# Fitting a minibinder to a germin-like protein

The binder covers a patch of the germin-like protein made of β-strands and neighbouring loops, with greasy side chains interspersed among polar ones. The 91-residue minibinder meets it with both strands and helices.

Target sequence: MVRIDFRPFGLNPPHTHPRATEILVVLEGTLFVGFVTSSSGNRLITKTLNQGDVFVFPEGLIHFQKNTGRTRAVALAGMSSQNSGVIMIPSTIFGSNPAIPDDILSQAFQADKRVVNILRAPYRPRIGEVTDSEEQL

Starting binder: GSSSSSSLEFLLINADGVDDDSEAEVVVEDSNGNLHPKEVRAKDLSKFLKEHGEKEKLIRLLKKMVRVLKKRGVSKKVLKNVEKILRIVRR

Folding the sequences together gives this model.
């Protein structure tokens, strides 16, 4: 199990655990959490969690947590597998090495290549430093 | 994992939902692949989870959570709440 500390207004961005269900309990503060369903409609399911509240993120679904408060929040999270994996959606799509070609992302997002490059800029790897961090929480 | 199910999408009991009349919100996949939120009373939750094949996985996760909460000396209020959820699910 992993302790997760959230600064005021801190975000754990949209991500997935491909091989595990996640259980989370709020130890301190308040978290706004949610996941997107995998069936047609891409339904967003959300909840505001207070201290002692428990939430389950289904295996493989894209999900997130945000501290919407002015004080820190703390959660304890557990996985149904020791080999859960993690895919951070923004950094994976825009920060892969080598990069996904601009024309593929432009077509997928229905956006001009300039928009794709703006979204990509925060995730561009620096020389020699980034590729291992995308697999860890 | 010893258990697997893709048919139940799941949202959980808050601290206020720890008595028999409290409700857990769950998400269930219908025969067309559509997901529906439902409210399940705490007294019915164990049977509901068993019927959807999720009971043993959730028990395993909650037991692990209780063990870690005890070891770290976390708030007694949080531990008691999680232990009560585990008892409800195990029914």

All structures and binding effects here are computed, and would take experiments to confirm. Each round makes substitutions in the parent sequence, the best binder up to that point, and is judged against it.

## Round 1

The binder's N14 grazes target D53, and its L35 rests on target T37. If I introduce N14A and L35V, does predicted binding go down?

No, it goes up, and this becomes the parent sequence. A14 takes over from binder I13 in pairing backbones with target V54. V35 keeps T37 and adds a backbone hydrogen bond with target R43. Smaller side chains may let the strands settle closer, though either substitution could be responsible.

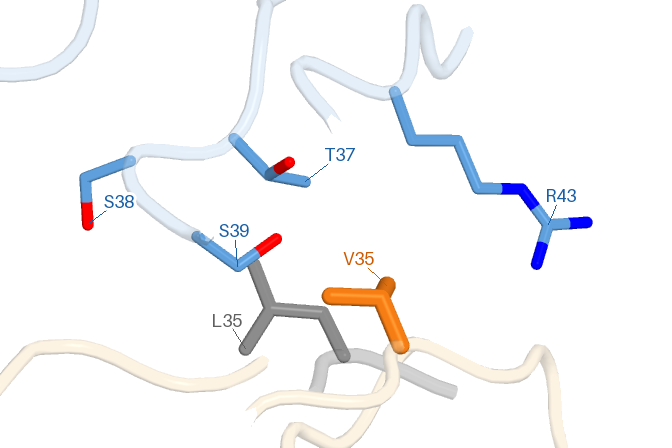
L35V near target T37, S39 and R43, with the old side chain gray, the new one orange and target residues blue. Throughout, dashed lines are the polar contacts of just the one model drawn; only those that persist from model to model count as bonds in the text.

## Round 2

Binder L11 lies against target I45 and F55, E29 brushes target S39, and L62 meets target I23. Is a colleague right to expect poorer binding from L11E, E29D and L62W?

Yes, the prediction is far worse, with no reliable placement of the binder. A charge against greasy residues, or tryptophan in a leucine's space, could each explain it.

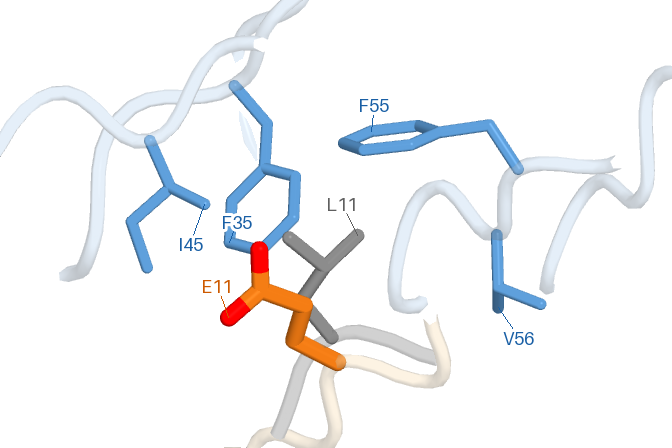
L11E with target F35, I45, F55 and V56.

## Round 3

Binder F10 skims target F35 and P58, M65 nestles among target M1, I23, L24 and V25, and V74 grazes target L27. Do F10I, M65W and V74I leave predicted binding intact?

No, they impair it severely, and no convincing complex forms. A rigid tryptophan may be too large for the space that flexible methionine fills.

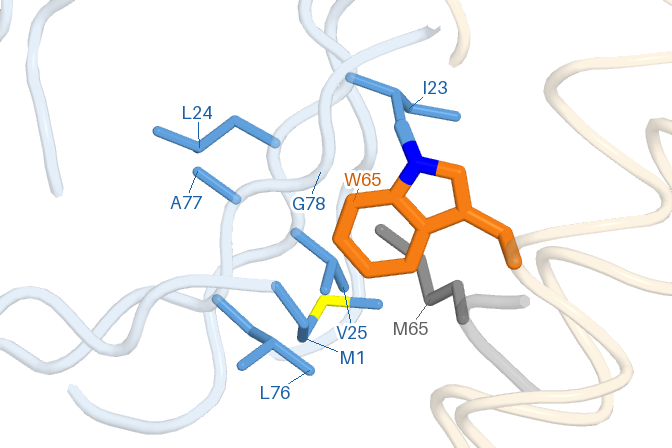
M65W among target M1, I23, L24, V25 and L76.

## Round 4

Binder S75 just reaches target Q51, N81 hydrogen-bonds to the backbone of target G52, and R87 has no lasting target contact. Does modelled binding survive S75A, N81K and R87E?

Yes, about unchanged, so the parent sequence stays. K81 bonds to the backbone of Q51 and forms a salt bridge with target D53. However, binder V78 leaves target L27, and binder R72 nears the like-charged target R3, so gains and losses may cancel.

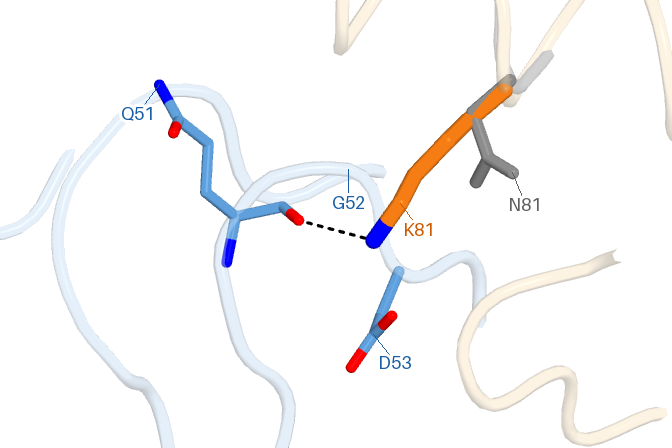
N81K beside target Q51, G52 and D53.

## Round 5

Binder F10 lightly touches target F35 and P58, K64 leans on target M1, and M65 fills the patch around target I23 and V25. Would F10M, K64N and M65Y be expected to raise or lower binding?

Lower it, and sharply, leaving the binder without a dependable position. Another aromatic ring at 65 suggests crowding, although this round and round 3 both also remove F10.

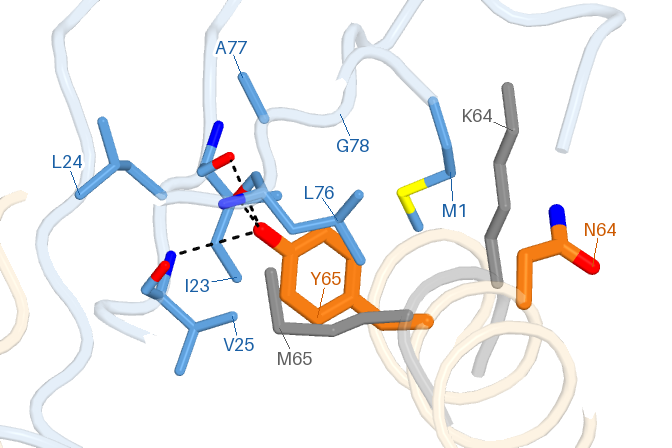
M65Y and K64N near target M1, I23, V25 and L76.

## Round 6

Binder L8 makes no stable target contact, P37 grazes target R43, and L58 grazes target I23 and V56. What is the predicted verdict on L8T, P37F and L58I: tighter, looser or the same?

The same, and none is kept. F37 reaches target I45 and I58 settles on V56, but binder V35 loses its bond with R43. These positions seem fairly forgiving.

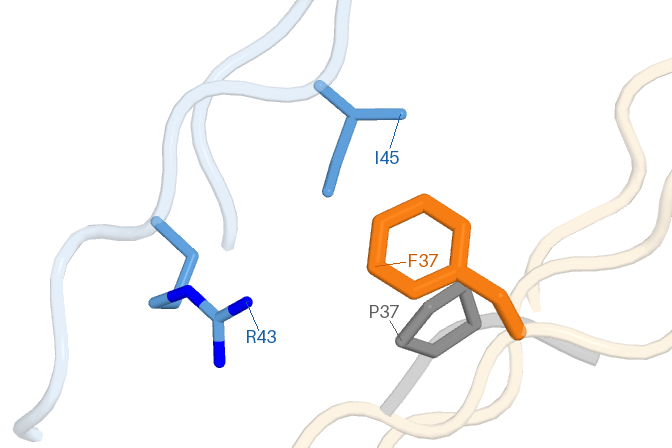
P37F beside target R43 and I45.

## Round 7

Binder E25 forms a salt bridge with target K47, L62 sits on target I23, and K64 on target M1. If I make E25D, L62N and K64N, does computed binding go down?

Yes, it drops steeply, and the binder finds no credible fit. Asparagine offers little to greasy I23 or M1 and suits helices poorly, while the shorter aspartate may miss K47.

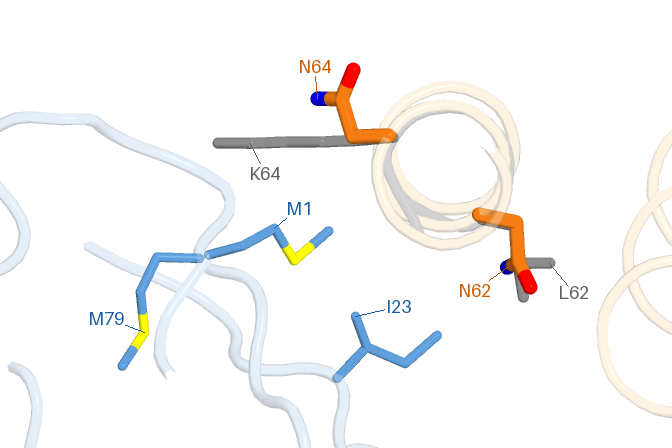
K64N and L62N near target M1, I23 and M79.

## Round 8

Binder D16 and E29 lightly touch target D53 and S39 respectively, while M65 contacts target M1, I23, L24 and V25. Is my colleague correct that D16S, E29Q and M65L should weaken predicted binding?

No, it is comparable, and the parent sequence stands. Q29 hydrogen-bonds to S39, and L65 trades L24 for target L76. Leucine, greasy and close to methionine in size, appears to fill the space adequately.

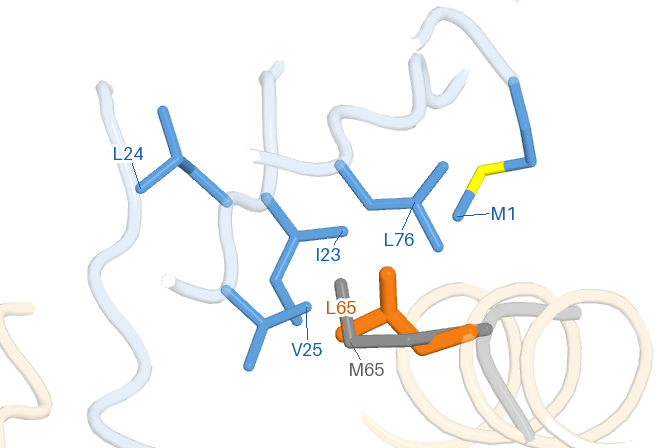
M65L among target M1, I23, L24, V25 and L76.

## Round 9

Binder A15 has no persistent target contact here, and D16 only brushes target D53. Do A15V and D16S leave modelled binding intact?

Yes, essentially untouched, and neither is adopted. The new residues make no lasting contact with the target, which probably explains the indifference.

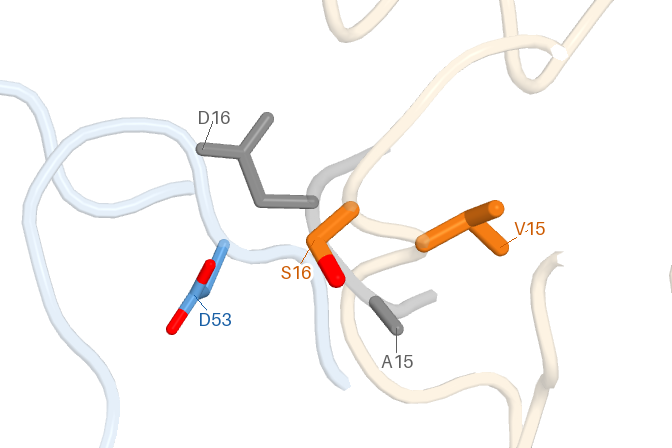
A15V and D16S near target D53.

## Round 10

Binder L12 skims target V54 and F55, L61 covers target I23, M79 and S80, and V78 meets target L27, Q51 and G52. Does predicted binding survive L12E, L61A and V78L?

No, it weakens greatly, with no trustworthy arrangement of the two chains. Alanine may leave a hollow at 61, and glutamate puts a charge beside a hydrophobic strand.

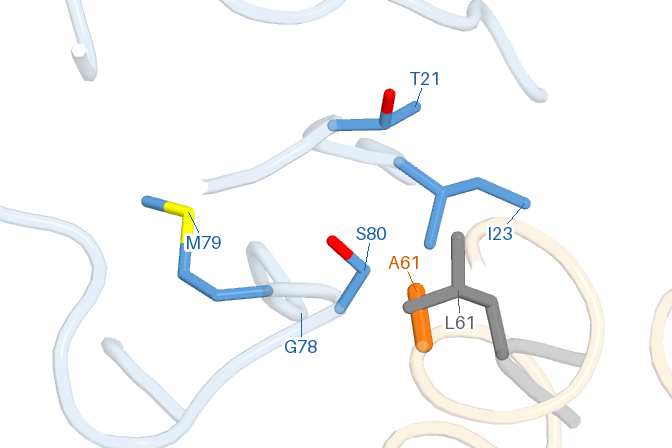
L61A facing target T21, I23, M79 and S80.

## Round 11

Binder L8 has no regular partner on the target, L12 grazes target V54 and F55, and K57 hydrogen-bonds to target T21 and touches target S80. Should we expect L8I, L12D and K57R to raise or lower binding?

Lower it, by a wide margin, and the docking becomes uncertain. An acid at 12 is common to this round and the previous one, making charge there a plausible but unproven cause.

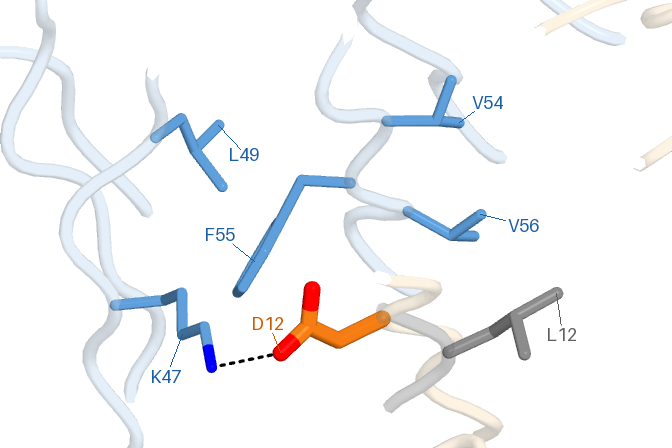
L12D near target K47, V54, F55 and V56.

## Round 12

Binder P37 brushes target R43, M65 lies on target M1, I23, L24 and V25, and V68 touches target M1 and L76. Are P37I, M65L and V68S predicted to bind tighter, looser or the same?

Tighter, and all three enter the parent sequence. I37 still only brushes R43. L65 again swaps L24 for L76, and S68 keeps only M1. Binder R72 now reaches L76, and binder K64 bonds to the backbone of target M79. A smaller residue at 68 may let the helix reseat, but its effect is not isolated.

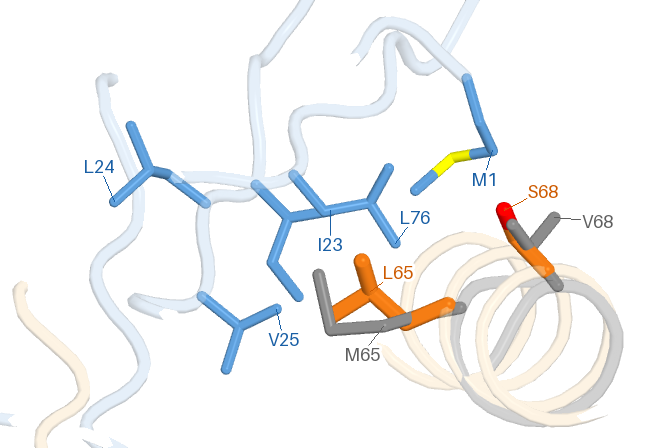
M65L and V68S against target M1, I23, V25 and L76.

## Round 13

Binder G33 grazes target S39, L65 contacts target M1, I23, V25 and L76, and L69 also rests on L76. If I introduce G33S, L65H and L69Q, does predicted binding fall?

Yes, drastically, and no well-defined complex remains. Polar groups at 65 and 69 would probably shed water without finding hydrogen-bond partners on this oily surface.

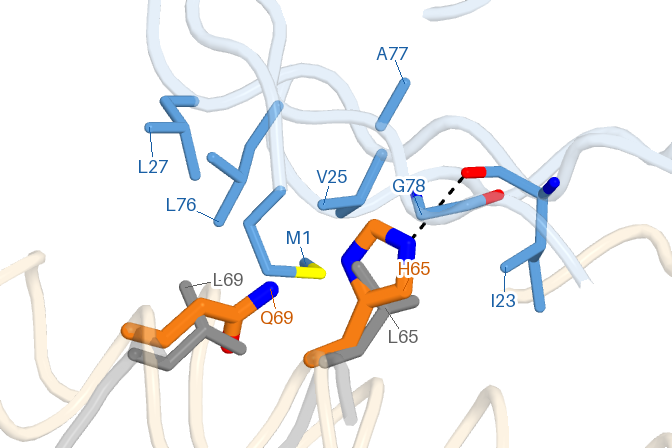
L65H and L69Q facing target I23, V25, L27 and L76.

## Round 14

Binder K57 hydrogen-bonds to target T21 and touches target S80. K64 contacts target M1 and the backbone of target M79, and S75 skims target Q51. Would you agree with a colleague who expects K57R, K64Q and S75E to bind more poorly?

No, the prediction is similar, so nothing carries forward. R57 touches T21 without the hydrogen bond, Q64 retains the M79 bond, and E75 bonds to Q51. Long polar side chains seem acceptable here, which makes K57R a less likely culprit in round 11.

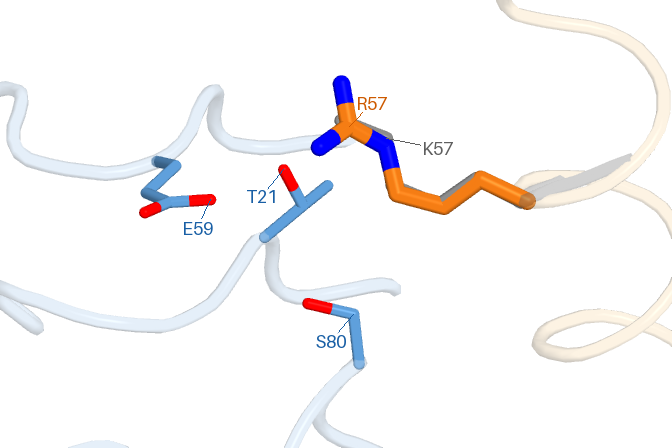
K57R near target T21, E59 and S80.

## Round 15

Binder L12 lightly touches target V54 and F55, D16 lacks a steady contact, and L65 sits on target M1, I23, V25 and L76. Do L12S, D16S and L65M leave computed binding intact?

Yes, and they improve it, giving a new parent sequence. S12 meets target F35 and P58 and hydrogen-bonds to the backbone of target V56. Binder I13 pairs backbones with V56, binder A14 settles on target K47 and F55, S16 touches target D53, and M65 regains target L24.

The strand appears to shift into a closer fit. Earlier neutral rounds containing D16S or M65L point toward the small, uncharged S12, though it is never tested alone.

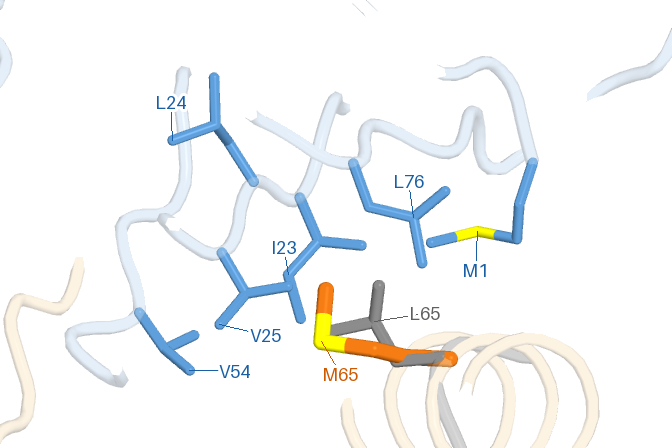
L65M among target M1, I23, L24, V25 and L76.

## Round 16

Binder S12 engages target F35, P58 and V56, A14 lies on target K47 and F55, and L62 on target I23. Does predicted binding survive S12L, A14L and L62I?

No, it weakens. All three new side chains merely graze the target, and binder I13 and A15 lose their backbone pairing with target V56 and V54. Bulk at 12 and 14 probably holds the strands apart.

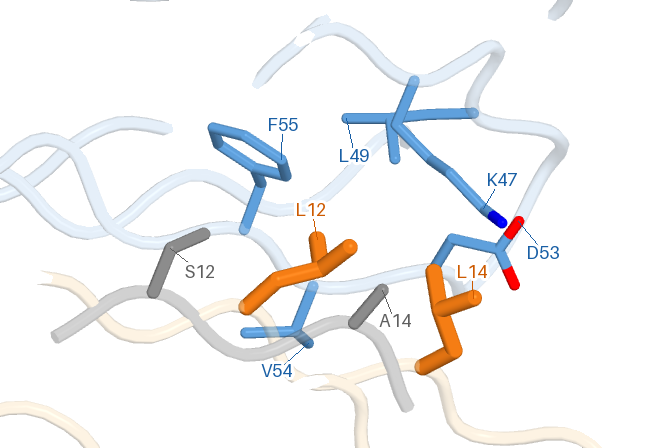
S12L and A14L near target K47, D53, V54 and F55, with the old binder overlaid on the new pose.

## Round 17

Binder K57 bonds to target T21, L62 touches target I23, and V78 fits against target L27, Q51 and G52. Would K57Y, L62F and V78Q be expected to raise or lower binding?

Lower it, substantially. Y57 keeps the T21 bond, F62 adds target V54, and Q78 bonds to the backbone of L27 while leaving Q51 and G52. Binder N81 loses its G52 bond, and binder L61 leaves target M79. Larger residues may displace the helices, but the contacts do not fully explain so large a drop.

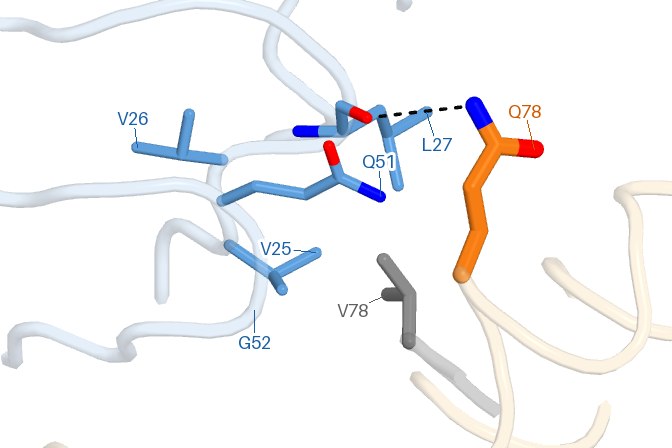
V78Q near target L27, Q51 and G52.

## Round 18

Binder A15 pairs backbones with target V54, and L58 skims target I23 and V56. What is the modelled verdict on A15V and L58Y: tighter, looser or the same?

The same, so the parent sequence is retained. V15 preserves the pairing, which needs no particular side chain. Y58 gains contact with V56 as binder I13 loses its packing there, perhaps an even exchange.

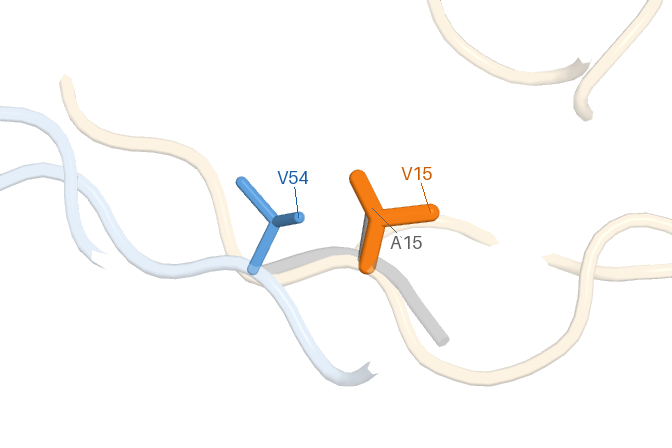
A15V beside target V54.

## What does this target want from a binder?

The best design comes from round 15 and is predicted to bind far better than the start. It carries L12S, N14A, D16S, L35V, P37I and V68S, with methionine restored at 65.

Final binder: GSSSSSSLEFLSIAASGVDDDSEAEVVVEDSNGNVHIKEVRAKDLSKFLKEHGEKEKLIRLLKKMVRSLKKRGVSKKVLKNVEKILRIVRR

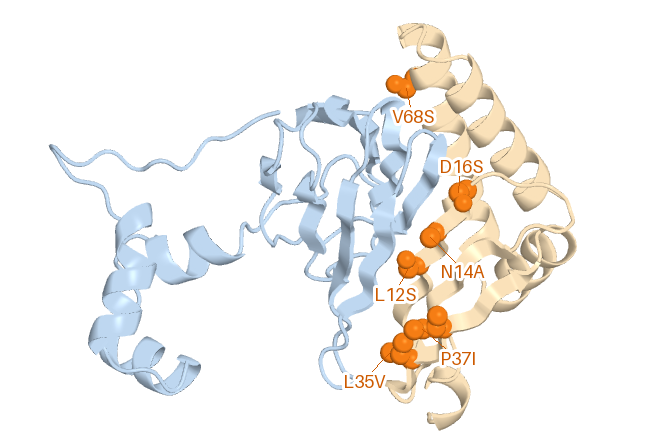
The whole final complex, with the target pale blue, the binder pale orange and side chains that differ from the start as orange spheres.

The predictions favor a binder strand that pairs through I13 and A15 with the backbone of target V56 and V54. Small, uncharged residues at binder 12 and 14 appear to let it lie close, while F10 covers target F35, T37 and P58.

They also favor medium-sized aliphatic side chains at binder 61, 62, 65 and 69 over target I23, V25, L76 and M79, with methionine or leucine at 65. Binder V78 sits by target L27, and V27 by target F35 and I45. Polar residues suit the margins, where binder E29, K57, K64 and N81 hydrogen-bond to target S39, T21, M79 and G52 respectively.

The predictions argue against acids at binder 11 or 12, bulk at 12 and 14, rings at 65, and polar residues at 62, 65 or 69. Replacing L61, L62 or V78 also accompanies losses. Because substitutions come in groups, each of these warnings remains an inference.